A binder for the MoaD family protein of Thermococcus sp. LS2 has to cover exposed hydrophobic side chains on a β-sheet while also satisfying the polar groups around them. Many of those groups belong to glycine-containing loops and a Gly-Gly tail, which offer backbone but little side chain to grip.

Target sequence: MKTVHLMYAGKVSEITGKLKEDIKIDDECTVYDLLKKLTMRYTPGFKKEVFDPEKAETMPDVIILINGSIVRDFNKKLNDGDFVSILQAVSGG

Starting design, an 84-residue minibinder: MSEKEKEKILRKYRSYMENFFVLAENYKRVKKEGGENAEESLKSIVEIFDEKKPSFDRFLRYARGKGLILNTAEFEKLQLQAQQ

Co-folded model of the target and the binder:
Amino acid sequence: MKTVHLMYAGKVSEITGKLKEDIKIDDECTVYDLLKKLTMRYTPGFKKEVFDPEKAETMPDVIILINGSIVRDFNKKLNDGDFVSILQAVSGG
Amino acid sequence: MSEKEKEKILRKYRSYMENFFVLAENYKRVKKEGGENAEESLKSIVEIFDEKKPSFDRFLRYARGKGLILNTAEFEKLQLQAQQ
């Protein structure tokens, strides 16, 4: 069992109702698995505005950082203590 | 300006400030912890911050045109933190 540290900004924080939270994940949890979990937890807004698990795609104005690095591969496995930030640009631009 | 319009402006301001805060927190953590990719990550974080600045400035001018002058002191603090 691992713990990851989430931070949310903009529309994402409005959808979750939080600026940050810690989430326990399985040892084999990938970035995709985490995003899918958040999508199910924060329905329907997270799917609509942030991440579509069926397409495995974020909205164009969403940036995901893990430990300060932009995420490009959602199949990457998460590590214990990872710091995950999900940002959405204001006004889509 | 109506209370609804003021509320929308303040929500958008909060959204901008949250984005900048999260970027500054990422910058601070990467700077403290270092690592193999730290320099690249710091550069990327600064680039994201700088990319959003023109949009933020336009938003502040829009708000001022509606009669609402938004405080920039917190933004300036976050910007300095992201410059070290």

All structures here are predictions, and changes in binding are judged by how a model scores the interface, with nothing measured at the bench. Each mutant is built on the incumbent, the best design so far. At the start, the binder's first helix lies across the target's sheet, and its second helix meets the target around Gly68, Ile70 and Ala89.

The first mutant combines L23R and K52F. Binder Leu23, on helix 1, rests on target Leu87, and binder Lys52, on helix 2, on target Ala89. Predicted binding is far weaker, and the model cannot place the binder reliably. Putting a charge against a leucine is a plausible cause, though the two mutations cannot be separated.

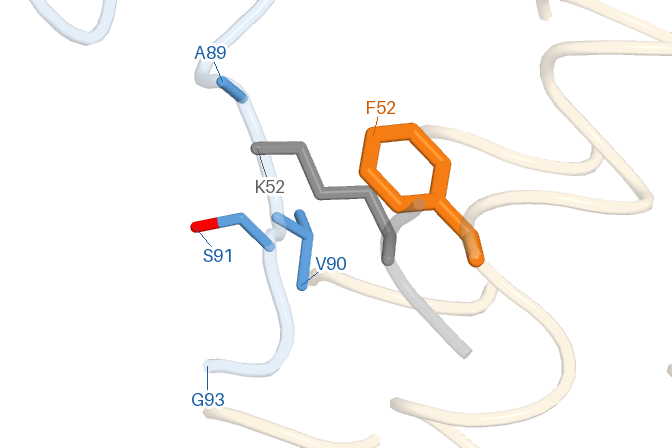
K52F beside target Ala89, Val90 and Ser91, with the old side chain in gray, the new one in orange and target residues in blue. Here and below, any dashes link polar atoms that lie close in one sampled model; the text goes by what most predictions agree on, which may be fewer bonds.

Y16W and I45Y enlarge a tyrosine that lies against target Val90 and an isoleucine that grazes target Gly68. The modelled interaction gets much weaker. No dependable complex emerges, so crowding by either larger ring is only a guess.

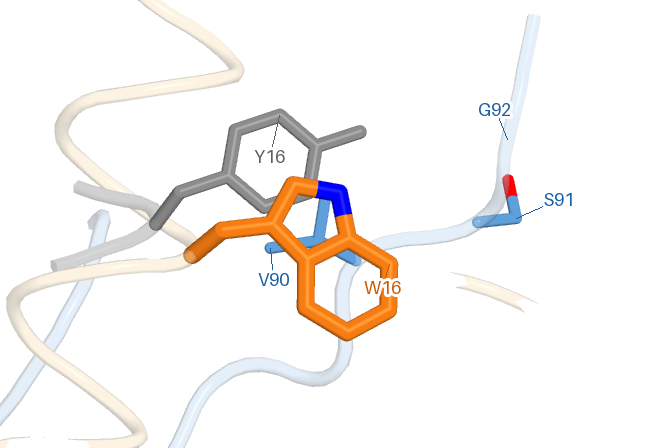
Y16W with target Val90, Ser91 and Gly92.

K12G removes a side chain resting on target Val90. Alongside it, N26Q lengthens an amide that touches target Leu65 and Phe83 and hydrogen-bonds to Ser85 and the Gly68 backbone. This mutant is inferior by the score. Binder Gln26 keeps those contacts and adds a bond to the target's Phe83 backbone, but Gly12 loses touch with the target and binder Asn19 leaves target Leu87. The lost packing, or glycine's poor fit to a helix, may outweigh the extra bond.

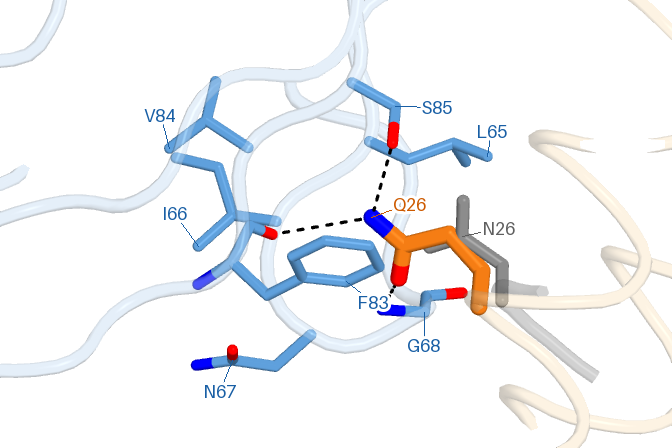
N26Q among target Leu65, Gly68, Phe83 and Ser85.

V22D and I48V alter two hydrophobic contacts: binder Val22 sits on target Met7, Ala9 and Leu87, and binder Ile48 on target Ile63 and Ile70. Predicted binding is weaker. The new Val48 keeps both partners, while Asp22 loses target Ala9 and bonds to Ser85, and three nearby binder residues each shed a packing contact. A hydrogen bond probably cannot repay the cost of stripping water from a carboxylate in this greasy patch.

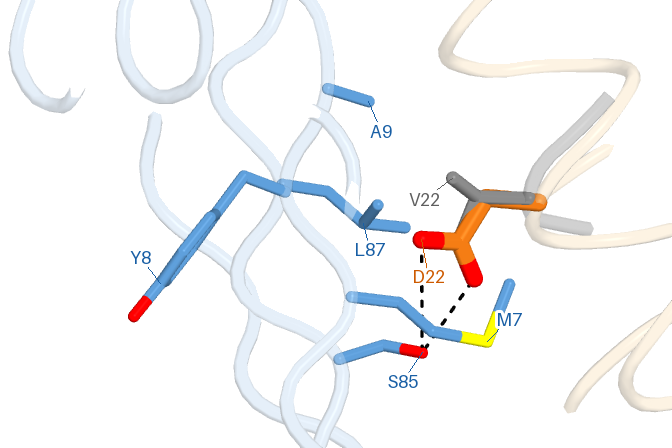
V22D facing target Met7, Ala9, Ser85 and Leu87.

F21Y adds a hydroxyl to a ring lying on target Met7, and S41K replaces a helix 2 serine that touches target Gly68 and bonds to Ser69. The modelled interaction gets stronger, and this mutant becomes the incumbent. Binder Tyr21 keeps target Met7 while packing against and bonding to Lys20. Binder Lys41 stays on target Gly68 and bonds to the Asn67 backbone. Either longer side chain may help by reaching a new polar partner at the rim.

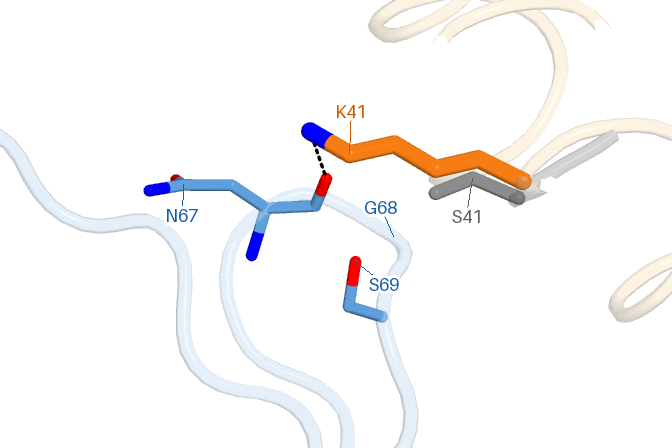
S41K at the target loop of Asn67, Gly68 and Ser69.

N26W puts an indole where the binder's asparagine meets target Leu65, Phe83 and Ser85, while V30N changes a valine that only brushes target Asn67 and Gly68. By the score the pair is far inferior. The binding mode becomes uncertain, perhaps because tryptophan is too bulky here and cannot reproduce the bond to target Ser85.

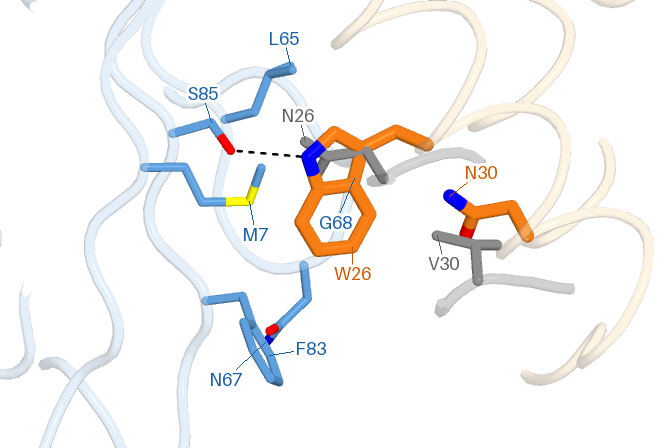
N26W and V30N near target Leu65, Asn67, Gly68, Phe83 and Ser85.

Y21N and K41F replace the tyrosine on target Met7 and Lys20 and the lysine on target Asn67 and Gly68. Predicted binding is much weaker. Binder Asn21 scarcely reaches target Met7, and binder Phe41 lies on target Gly68 and Ser69 without a hydrogen bond. Losing the ring at 21 along with both polar links is the likely reason.

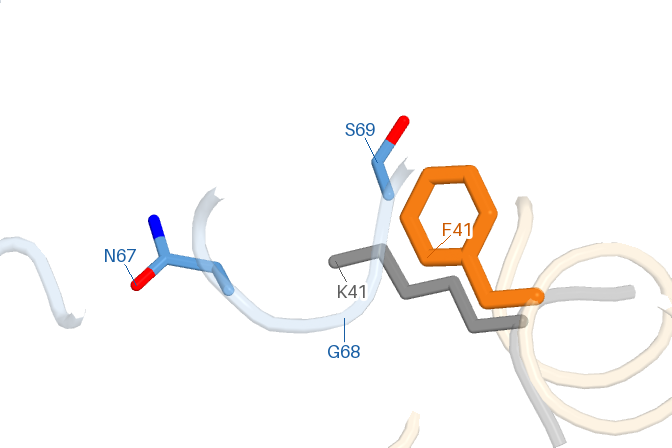
K41F beside target Asn67, Gly68 and Ser69.

K12Q changes a lysine that touches target Val90 and bonds to the Ser91 backbone, and I48W enlarges the residue on target Ile63 and Ile70. The score is about level, so the incumbent stays. Binder Gln12 only skims target Ser91, and binder Trp48 covers target Leu65 and Ile70. Elsewhere, new bonds to the target backbone may offset lost packing on its Ala9 and Leu87.

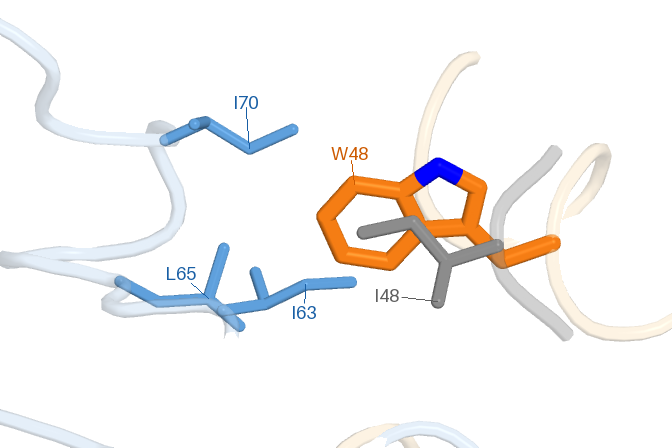
I48W with target Ile63, Leu65 and Ile70.

E18K reverses the charge of a glutamate that contacts target Ala9 and Leu19 and bonds to Ser13 and the Gly10 backbone. R58Y changes an arginine in glancing contact with target Gly92 and Gly93. The modelled interaction gets weaker. Binder Lys18 retains only target Ala9, and binder Tyr58 finds no lasting partner. Lysine cannot accept hydrogen bonds as glutamate does, which probably contributes.

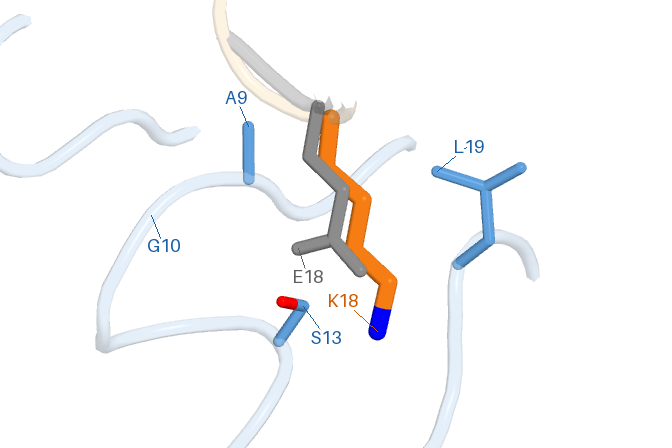
E18K beside target Ala9, Gly10, Ser13 and Leu19.

R11K and Y16F exchange the helix 1 residues lying on target Glu14 and Val90, respectively. Predicted binding is essentially unchanged, and neither mutation is kept. Binder Lys11 forms a salt bridge with target Glu14, and binder Phe16 rests on target Val90 and Ser91. In this background, a ring at 16 seems to serve without its hydroxyl.

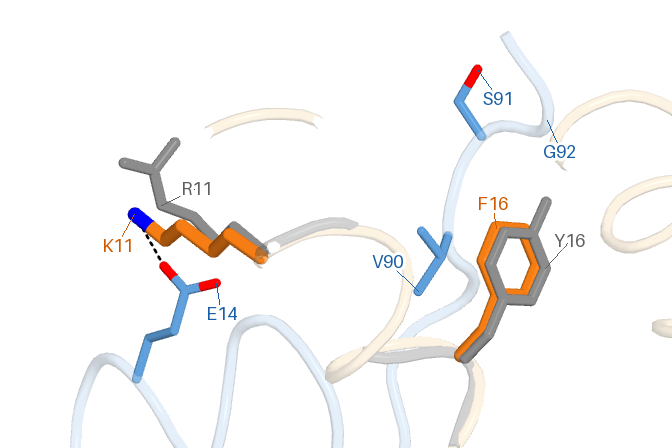
Y16F and R11K with target Glu14, Val90 and Ser91.

K41Q replaces the lysine at target Asn67 and Gly68, and K52A trims one that now only grazes target Ala89 and Val90. This mutant roughly ties with the incumbent and is set aside. Binder Gln41 preserves both loop contacts and adds a bond to target Ser69, suggesting that hydrogen bonding matters more here than charge.

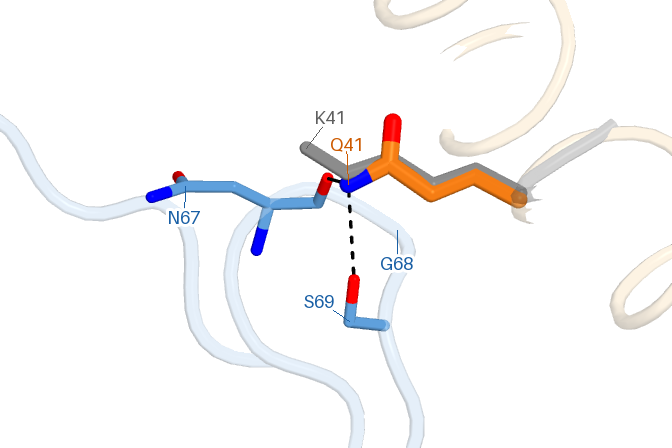
K41Q next to target Asn67, Gly68 and Ser69.

K52A appears again, now with P54K. On helix 2, Lys52 is marginal to target Ala89 and Val90, and the binder's Pro54 has no regular partner. The mutant is superior by the score, and both mutations join the incumbent. Neither new residue holds the target, but binder Tyr16 gains bonds to the backbone of target Val90, Ser91 and Gly92. Removing a proline may regularize helix 2 and help seat the target's tail, although P54K is not tested alone.

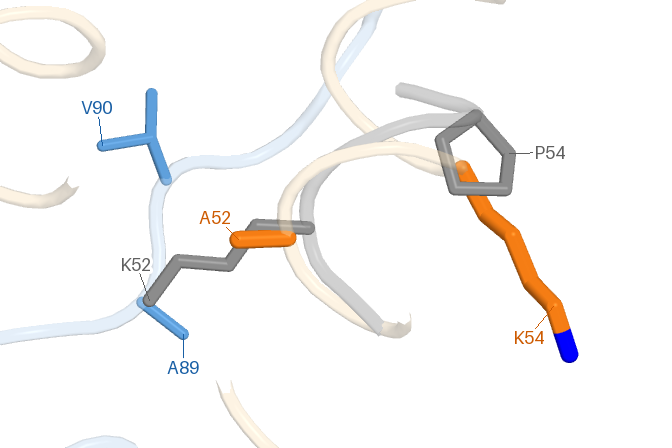
K52A and P54K, shown with target Ala89 and Val90.

E18I replaces the glutamate on target Ala9, Gly10 and Ser13, and I45P the isoleucine just within reach of target Gly68. Predicted binding is far weaker, with no trustworthy placement of the binder. Isoleucine cannot make the glutamate's hydrogen bonds and proline may distort helix 2, so either could be responsible.

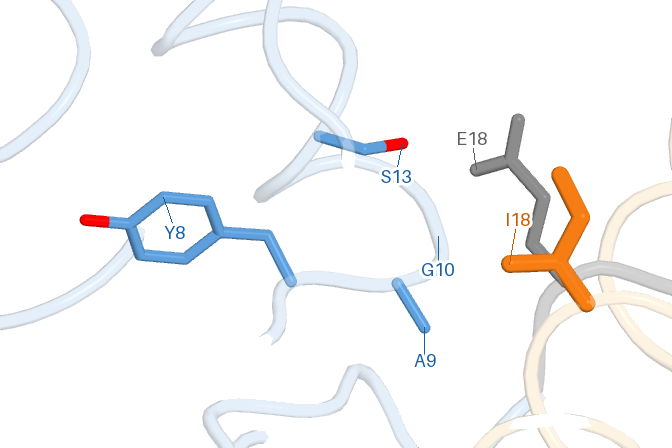
E18I near target Ala9, Gly10 and Ser13.

K8N changes a lysine with no consistent target contact, and K12R the one on target Val90 and Ser91. The modelled interaction holds about steady, and the incumbent is retained. Binder Asn8 stays off the interface, while binder Arg12 keeps the bond to target Ser91 without the Val90 packing. A new contact between binder Arg58 and target Gly92 may compensate.

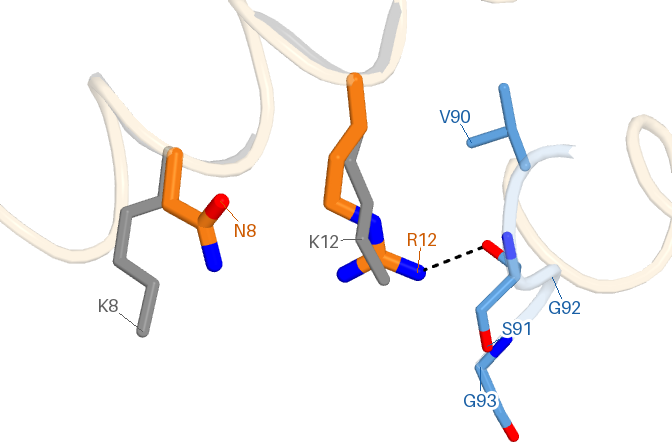
K12R and K8N with the target tail from Val90 to Gly93.

E18Q neutralizes the glutamate bonded to target Gly10 and Ser13, and E25R reverses the charge of one resting on target Met7. The result is inferior by the score. The contacts do not explain this, since binder Gln18 keeps both bonds and binder Arg25 still meets target Met7. The shift toward positive charge could be at fault.

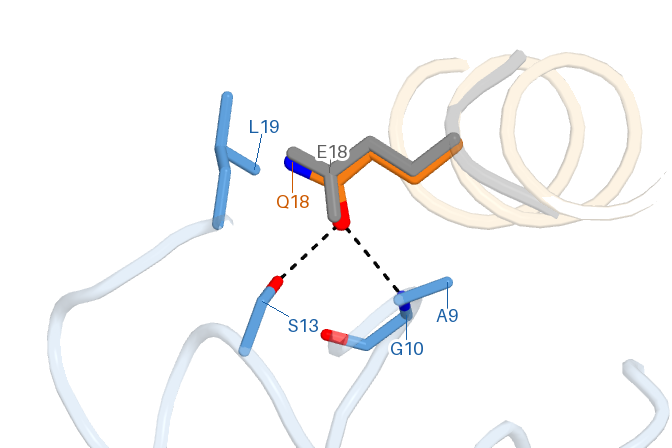
E18Q among target Ala9, Gly10, Ser13 and Leu19.

L23I moves the branch point of the side chain on target Leu87, and I45K puts a charge where isoleucine brushes target Gly68. The modelled interaction gets far weaker, leaving no reliable complex to inspect. Binder positions 23 and 45 may need a close hydrophobic fit, possibly within the binder's own fold, but neither has been changed alone.

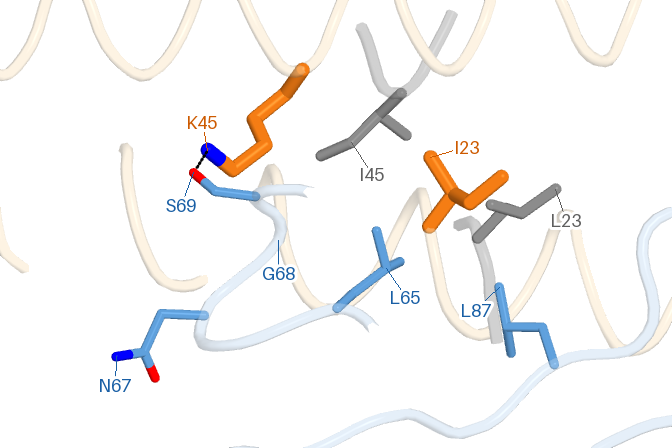
I45K and L23I near target Leu65, Gly68 and Leu87.

R11L and R29L replace two helix 1 arginines, one barely reaching target Glu14 and one lying on target Phe83. Predicted binding stays much the same, and the mutations are not carried forward. Binder Leu11 remains peripheral, binder Leu29 touches target Asn67 and Phe83, and binder Tyr21 slips off target Met7. Neither positive charge appears essential.

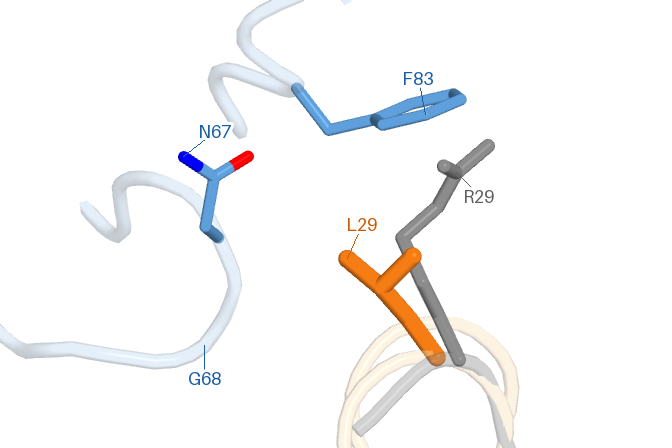
R29L beside target Asn67, Gly68 and Phe83.

V22I enlarges the valine on target Met7, Ala9 and Leu87. F59S shrinks a phenylalanine that lies against target Gly92 and shares a backbone hydrogen bond with it. This mutant is far inferior by the score. Binder Ile22 gains target Tyr8 but loses Leu87, as does binder Asn19, and binder Ser59 hardly meets the tail. A shifted fit on the sheet, a released tail, or both could account for it.

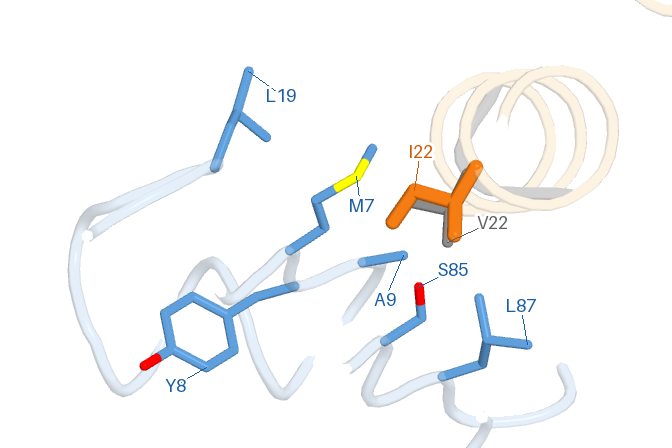
V22I facing target Met7, Tyr8, Ala9 and Leu87.

The best design overall carries F21Y, S41K, K52A and P54K. Its predicted binding is far stronger than that of the starting design, and its interface is modelled with confidence.

Final sequence: MSEKEKEKILRKYRSYMENFYVLAENYKRVKKEGGENAEEKLKSIVEIFDEAKKSFDRFLRYARGKGLILNTAEFEKLQLQAQQ

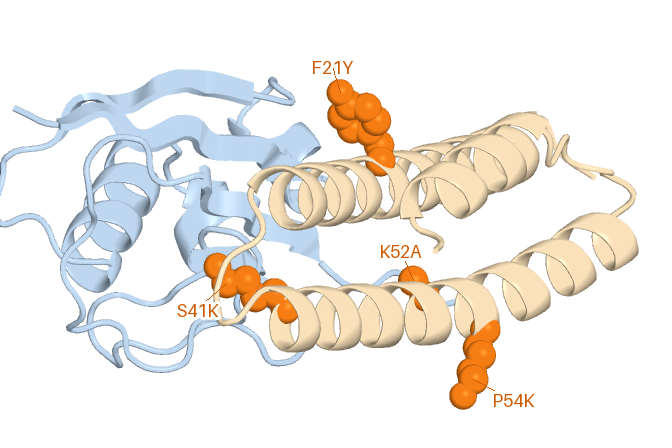
The whole final complex, with the target in pale blue, the binder in pale orange and side chains that differ from the start as orange spheres.

The predictions favor a binder with a closely fitted hydrophobic center: its Val22 and Leu23 on the target patch of Met7, Ala9 and Leu87, and an aromatic ring at 21 beside target Met7. Binder position 48, over target Ile70, seems more forgiving of size. Around this center they favor hydrogen-bonding side chains, namely glutamate at binder 18 for target Gly10 and Ser13, asparagine at 26 for target Ser85, and a long donor such as lysine or glutamine at 41 for the target's Asn67 backbone. The target's tail is held largely through its backbone, by binder Lys12, Tyr16, Ser55 and Phe59, in a design with no proline at 54.

Because the mutations come in pairs, the warnings about single positions are inferences. The predictions argue against charge or altered shape at binder 22 and 23, larger residues at 26, replacing Glu18 or Ile45, glycine at 12, and small side chains in place of the rings at 21 and 59.